Designing a minibinder for an Rrf2 family regulator

The surface this binder covers is made of short helices and a connecting loop, with arginine and lysine side chains set among tyrosines and a few aliphatic residues. It belongs to an Rrf2 family transcriptional regulator from Bacteria candidate phyla, and the sequence may be one domain of that protein.

Target: MKLSSRFRYGLRLLVDLARNYKKGPVLLKNIAECERISKKYLEQIVILLRTAGIISATRGAKGGYYLIKDPKKIKIVDIYRILEGSFAPVGCIDNPKSCTLVRTCSTRKIWTKLGKQIELTFKDQTLADLAKK

The starting binder has 72 residues and lays two helices against this surface: SRRERRLREAQREADEAVAPAARRLRRVLRRKRRNRGGEDEAALDAEIERLLDEMDEAADAYQAEVQRILAQ

Predicted starting complex, target first:
Amino acid sequence: MKLSSRFRYGLRLLVDLARNYKKGPVLLKNIAECERISKKYLEQIVILLRTAGIISATRGAKGGYYLIKDPKKIKIVDIYRILEGSFAPVGCIDNPKSCTLVRTCSTRKIWTKLGKQIELTFKDQTLADLAKK
Amino acid sequence: SRRERRLREAQREADEAVAPAARRLRRVLRRKRRNRGGEDEAALDAEIERLLDEMDEAADAYQAEVQRILAQ
């Protein structure tokens, strides 16, 4: 199960941006080198985060990325939803029409409960809380 | 140094491993935007998730290779 990989890599990107909040844009190349994450991979994560309104880019060849809003106002639960799509461990919890047996699936209640526990774990944490270290 | 050269080579190889999935993902995202709410939306969502999982696997493999290089 790859439940946390994309979330972990995306969080490392966002923590780097949070530590540089209001100190200027950060080059994706520098994040890729520092974090040992493929730059091509980070380019796709950035697309998801820009679409969701979390980060923006500067123009030009020397462009970089920055947080649009204060890290104190960016909840970890929202980052998880952007990167993982939902708290459901399986797709049929959030998209019942993709599973023709969803109404009779005996294990659906367990996965719904698991998703709720993940949400509660992140409920009050912000990106600023992670960036303090 | 030799270690730094190996790390740069591993980074380049990781980018090459990710690039095909990244190109397909961008194409699928454009199709989803044009096809919003259409009959293909669920199939496009499934393809997006599959491509992201493929890229996650490549990112994990790169992390493992870096650990191998640093352990020498």
């Amino acid at each position: 199960m790859k439940l946390s990989s994309r979330f972990r890599y995306g969080l490392r990107l966002l923590v780097d941006l949070a530590r540089n909040y209001k100190k200027g844009p950060v080059l994706l190349k520098n994040i890729a080198e520092c974090e040992r994450i493929s730059k091509k991979y980070l380019e796709q994560i950035v697309i998801l985060l820009r679409t969701a309104g979390i980060i923006s880019a500067t123009r030009g060849a020397k462009g970089g990325y920055y947080l649009i809003k204060d890290p104190k106002k960016i909840k970890i639960v929202d980052i998880y939803r952007i990167l993982e799509g939902s708290f459901a461990p399986v797709g049929c919890i959030d998209n019942p029409k993709s599973c023709t047996l969803v109404r009779t699936c005996s294990t659906r209640k367990i996965w719904t409960k698991l998703g709720k526990q993940i949400e509660l774990t992140f409920k009050d944490q912000t990106l600023a809380d992670l960036a303090k270290k | 140094s030799r270690r730094e050269r190996r790390l740069r080579e591993a980074q380049r190889e990781a980018d090459e491993a990710v690039a095909p999935a990244a190109r397909r993902l961008r194409r699928v995202l454009r199709r989803k935007r044009r096809n919003r709410g259409g009959e293909d939306e669920a199939a496009l969502d499934a393809e997006i998730e599959r491509l992201l999982d493929e890229m996650d696997e490549a990112a994990d493999a790169y992390q493992a290779e870096v650990q191998r290089i640093l352990a020498q």

All structures and all shifts in binding described here come from computation, with no experiment to confirm them. Each variant makes one swap in the running best, initially the starting binder, and is compared with it.

Q: Binder D56, on helix 2, packs against target R6, forms a salt bridge with it and hydrogen-bonds to Y41. What happens with D to H at position 56?

A: Predicted binding is far weaker. The binder sits differently, with H56 against target S4 and L114. Losing the negative charge that pairs with R6 probably undermines the original placement.

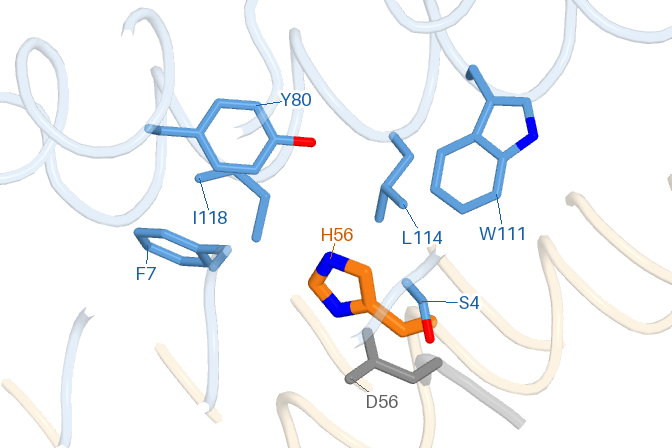
D to H at position 56 near target S4 and L114, with the old side chain gray, the new one orange and target residues blue. Here and below, any dashes link polar atoms that lie close in one sampled model; a bond that most other predictions lack is treated as absent in the text.

Q: On helix 1, binder V18 rests against target K40 and Y41. How does V to K at position 18 fare?

A: This variant has much weaker predicted binding, and no reliable placement emerges. A long, positive side chain likely suits neither the snug space nor the neighboring K40.

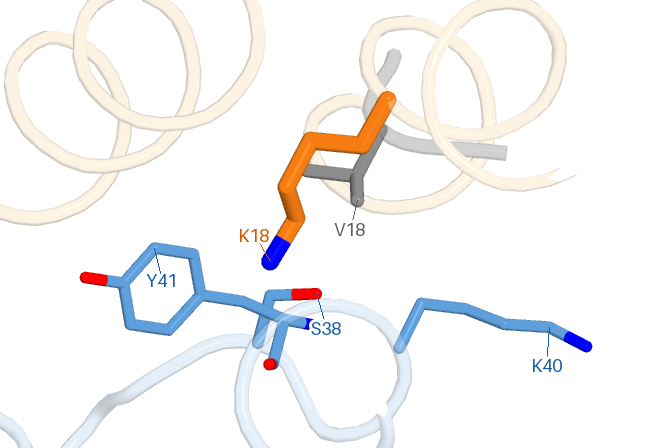
V to K at position 18, with target S38, K40 and Y41.

Q: Binder D15 hydrogen-bonds to target S38 and the backbone of K39 and K40, and also packs against K40. What follows from D to Y at position 15?

A: Predicted binding is weaker. The binder relocates, and Y15 hydrogen-bonds to target Q117. Aspartate seems to cap the exposed backbone NH groups where a target helix begins, a job poorly suited to a bulky ring.

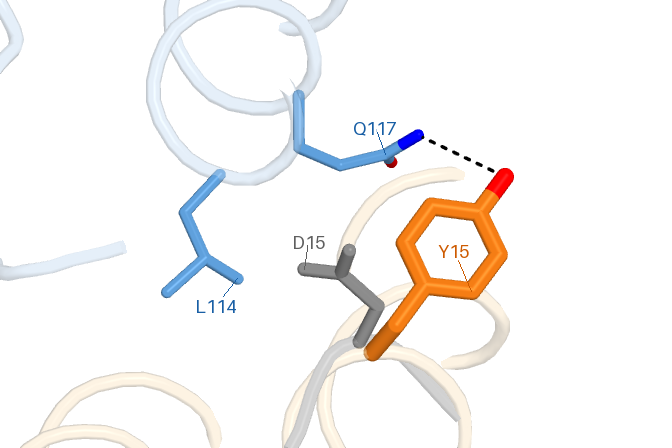
Target L114 and Q117 beside the swap of D to Y at position 15.

Q: Binder Q11, on helix 1, only grazes target E33. What about Q to R at position 11?

A: Predicted binding comes out far weaker, with no dependable pose. So faint a contact does not explain this, though added positive charge near target K39 and K40 may be unfavorable.

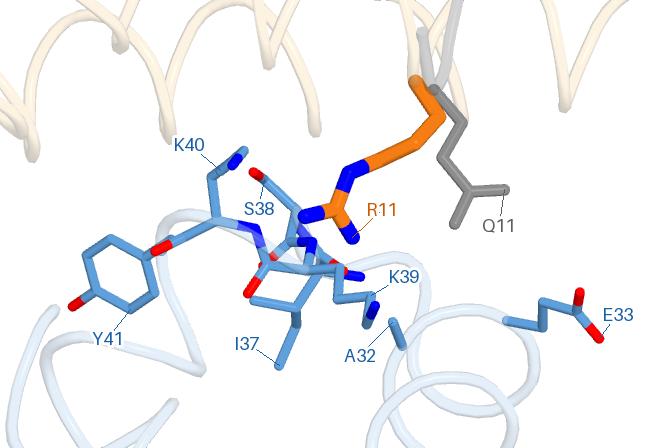
Q to R at position 11, with target residues including E33, K39 and K40.

Q: Back at binder V18, which leans on target K40 and Y41, what does V to S at position 18 do?

A: It makes predicted binding weaker. S18 loses Y41 and hardly reaches K40. Taken with the lysine variant, this suggests that the spot needs a compact, nonpolar side chain.

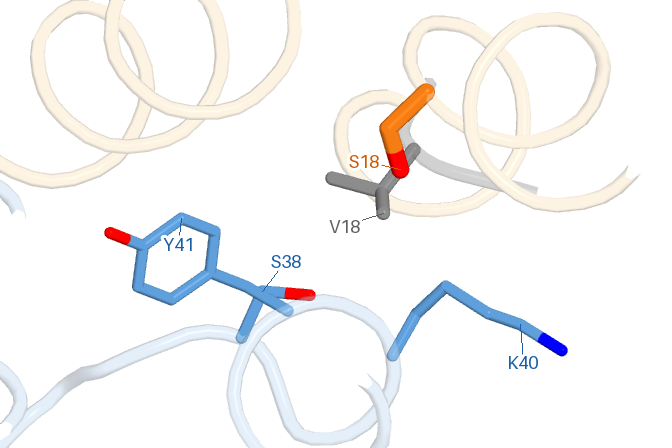
V to S at position 18, alongside target S38, K40 and Y41.

Q: D to E at position 15 keeps the binder's charge but lengthens the side chain that meets target S38, K39 and K40. How does that go?

A: Predicted binding is far weaker, and the binder has no well-defined placement. Charge alone appears insufficient, since one extra carbon may carry the carboxylate past its hydrogen-bond partners.

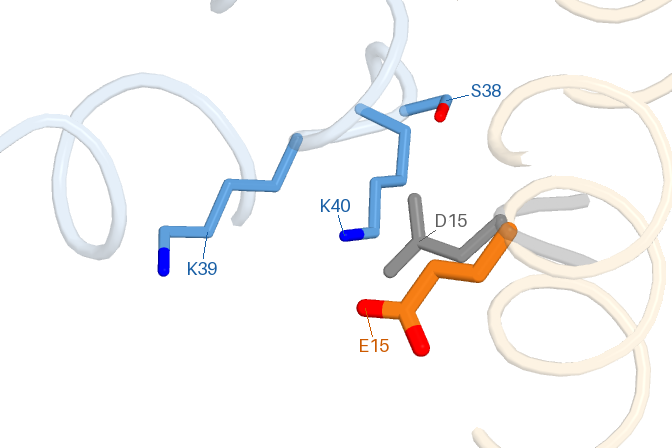
Target S38, K39 and K40 around D to E at position 15.

Q: And D to Q at position 15, which offers an amide where the binder's aspartate bonds to target S38 and the adjoining backbone?

A: The result is much weaker predicted binding, without a trustworthy pose. Glutamine has the extra length of glutamate and lacks the charge, so it probably makes a poor cap too.

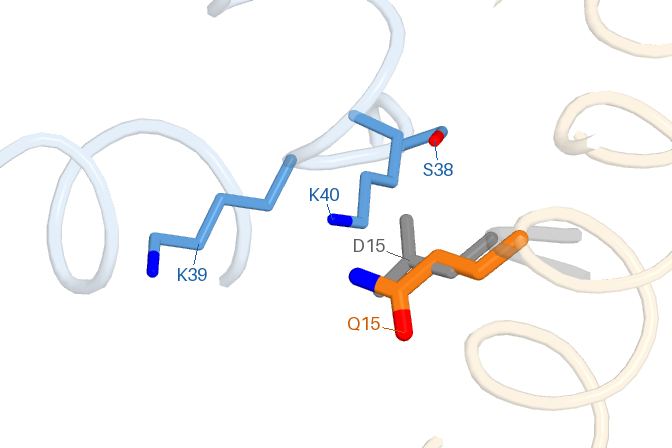
D to Q at position 15, with target S38, K39 and K40.

Q: Binder E49, on helix 2, forms a salt bridge with target R6. What comes of E to D at position 49?

A: Predicted binding is about the same, and the swap is not kept. The shorter D49 has no lasting contact with the target. The bridge looks dispensable, perhaps because binder D53 and D56 also pair with R6.

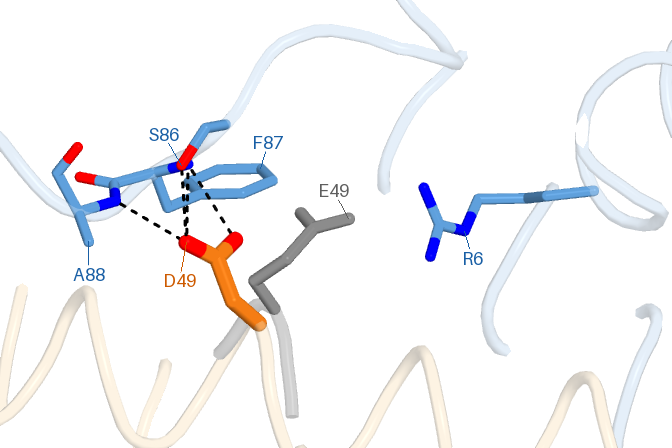
E to D at position 49, with target R6, S86, F87 and A88.

Q: Binder L52 packs against target R6 and L48. Where does L to N at position 52 lead?

A: To far weaker predicted binding, and an uncertain placement. Leucine can cover both L48 and the hydrocarbon stem of R6, whereas a small polar amide would likely cover them poorly.

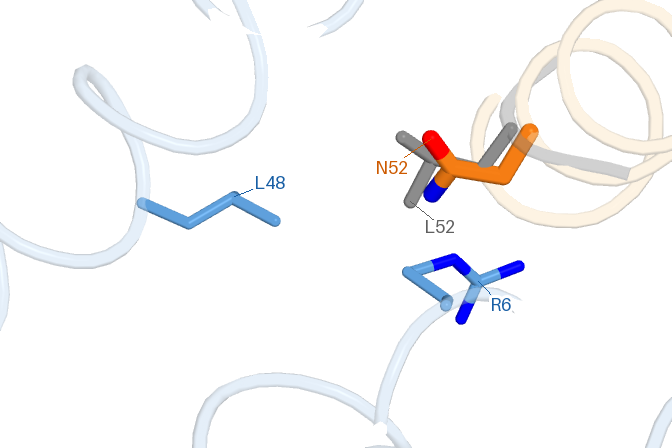
L to N at position 52, between target R6 and L48.

Q: Returning to binder Q11 and its faint contact with target E33, what is the effect of Q to E at position 11?

A: Predicted binding is stronger, and this variant becomes the running best. E11 makes no persistent target contact, so direct contacts do not account for the gain. Longer-range attraction to the lysine-rich surface would fit both this result and the arginine one.

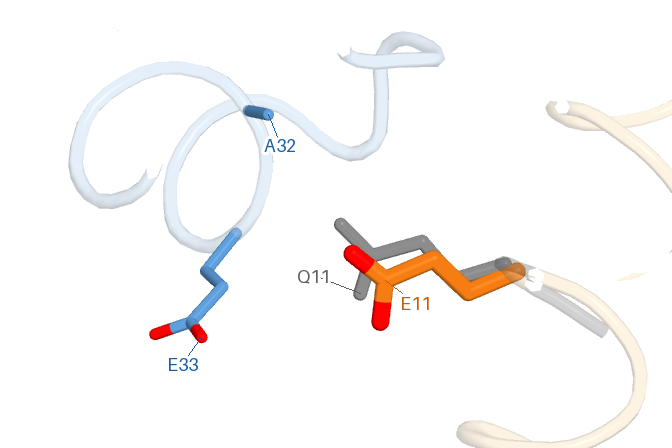
Q to E at position 11, near target A32 and E33.

Q: Binder Q63 packs on target Y9 and hydrogen-bonds to the loop backbone around R36. With E11 now in place, how does Q to D at position 63 fare?

A: Much weaker binding is predicted. D63 merely brushes Y9, and a new salt bridge between binder D60 and target R8 does not compensate. Aspartate is probably too short for the loop, and it cannot donate a hydrogen bond as glutamine can.

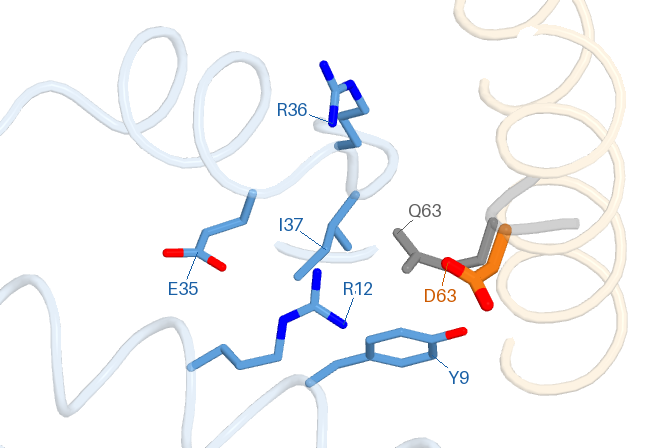
Q to D at position 63, with target Y9, R12, E35, R36 and I37.

Q: Binder D60 hydrogen-bonds to target S5 and Y9. What does D to F at position 60 bring?

A: Predicted binding is far weaker, with no convincing pose. A phenyl ring cannot replace the carboxylate's bonds to those hydroxyl-bearing residues, and it may crowd them.

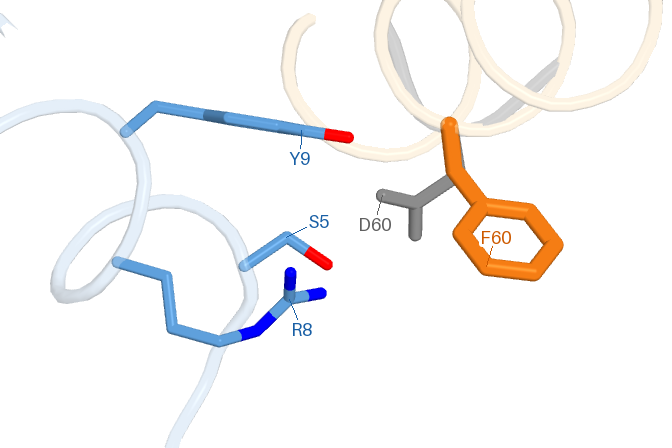
D to F at position 60, beside target S5, R8 and Y9.

Q: Binder M55 lies against target Y41 and Q44. What about M to K at position 55?

A: For this variant, predicted binding is much weaker and the placement is unresolved. Lysine is similarly long and flexible, but it likely puts a charge where nonpolar packing against the tyrosine ring is needed.

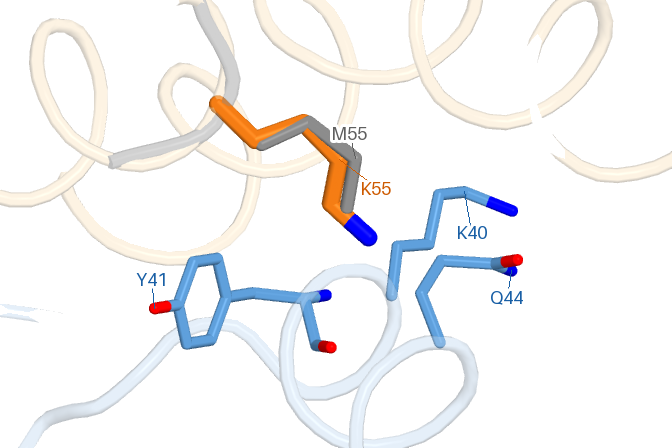
M to K at position 55, with target K40, Y41 and Q44.

Q: D to Q at position 60 keeps a polar group where the binder bonds to target S5 and Y9. What happens?

A: Predicted binding is weaker. The binder shifts to another pose, where Q60 just skims target K2. Together with phenylalanine, this suggests that the site favors a short, charged acceptor.

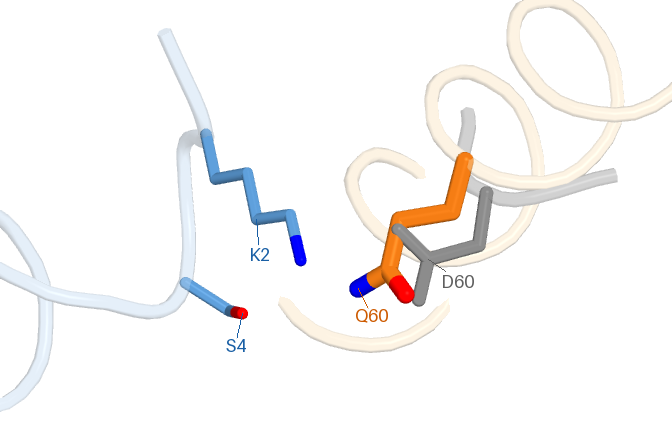
Target K2 and S4 near D to Q at position 60.

Q: D to T at position 15 puts a short binder side chain in place of the one bonded to target S38, K39 and K40. How does it do?

A: Predicted binding is far weaker, and no pose can be assigned with confidence. A neutral hydroxyl apparently cannot stand in for the carboxylate. All the replacements here point to a need for aspartate's reach and charge together.

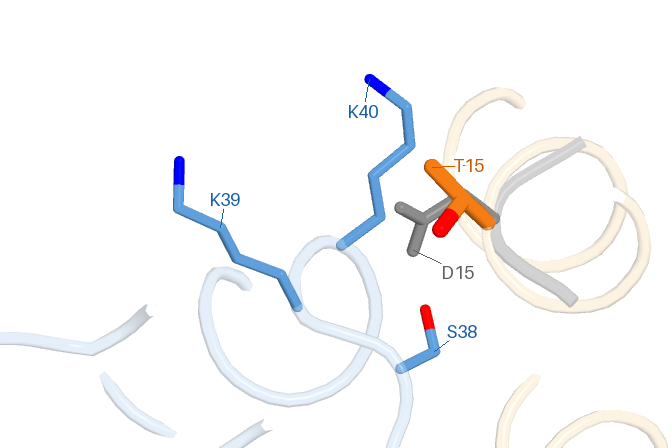
D to T at position 15, with target S38, K39 and K40.

Q: Binder L25, on helix 1, packs against target Q44. What follows from L to F at position 25?

A: Predicted binding is stronger, so F25 joins E11 in the running best. The ring keeps Q44 and also reaches target L48, while binder R26 gains a hydrogen bond to Q44. The larger side chain probably covers more of this partly nonpolar helix face.

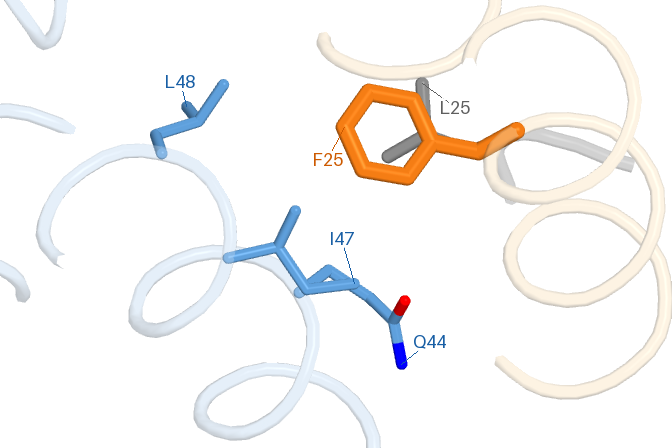
L to F at position 25, with target Q44, I47 and L48.

Q: Binder A22 also sits against target Q44. What does A to Y at position 22 do?

A: Predicted binding turns out weaker. Y22 packs on target K40, E43, Q44 and I47, and binder F25 reaches I47, but binder R26 loses its bond to Q44. The added bulk may disturb the close fit, outweighing the broader contact.

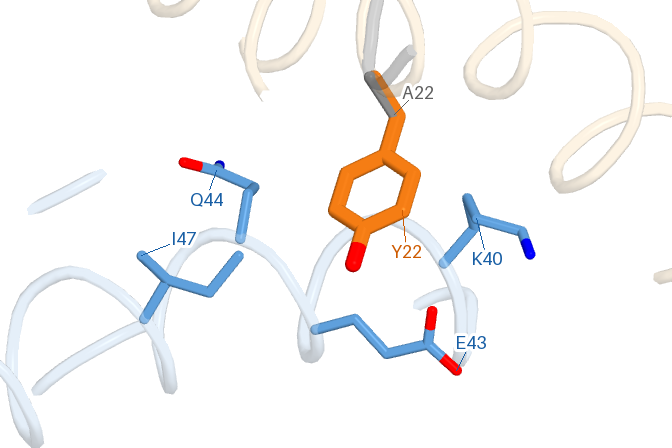
A to Y at position 22, among target K40, E43, Q44 and I47.

The best design overall carries Q to E at position 11 and L to F at position 25. Its predicted binding is far stronger than that of the starting binder, and its interface is modelled with confidence.

Final sequence: SRRERRLREAEREADEAVAPAARRFRRVLRRKRRNRGGEDEAALDAEIERLLDEMDEAADAYQAEVQRILAQ

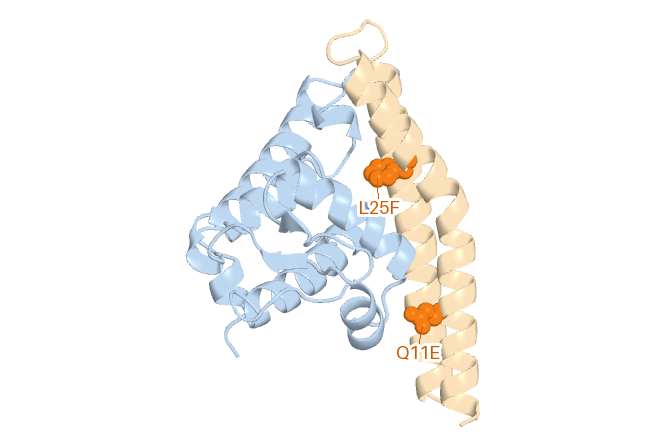
The whole final complex, with the target pale blue, the binder pale orange and the side chains that differ from the start as orange spheres.

What does this target want from a binder? The predictions favor precisely sized polar groups: D15 at target S38 and the backbone beyond it, D56 at R6 and Y41, D60 at S5 and Y9, and Q63 reaching the loop at R36. The salt bridge from binder E49 appears optional, while binder D53, Y62 and V66 make contacts that no variant tests.

Among these polar anchors, the predictions favor nonpolar packing from binder V18, L52 and M55, an aromatic ring at 25 reaching target L48, and alanine over tyrosine at 22. An acid is preferred at binder position 11, even without direct contact. They argue against positive charge at binder positions 11, 18 and 55, small polar residues at 18 and 52, and changes to the length or charge of the anchors.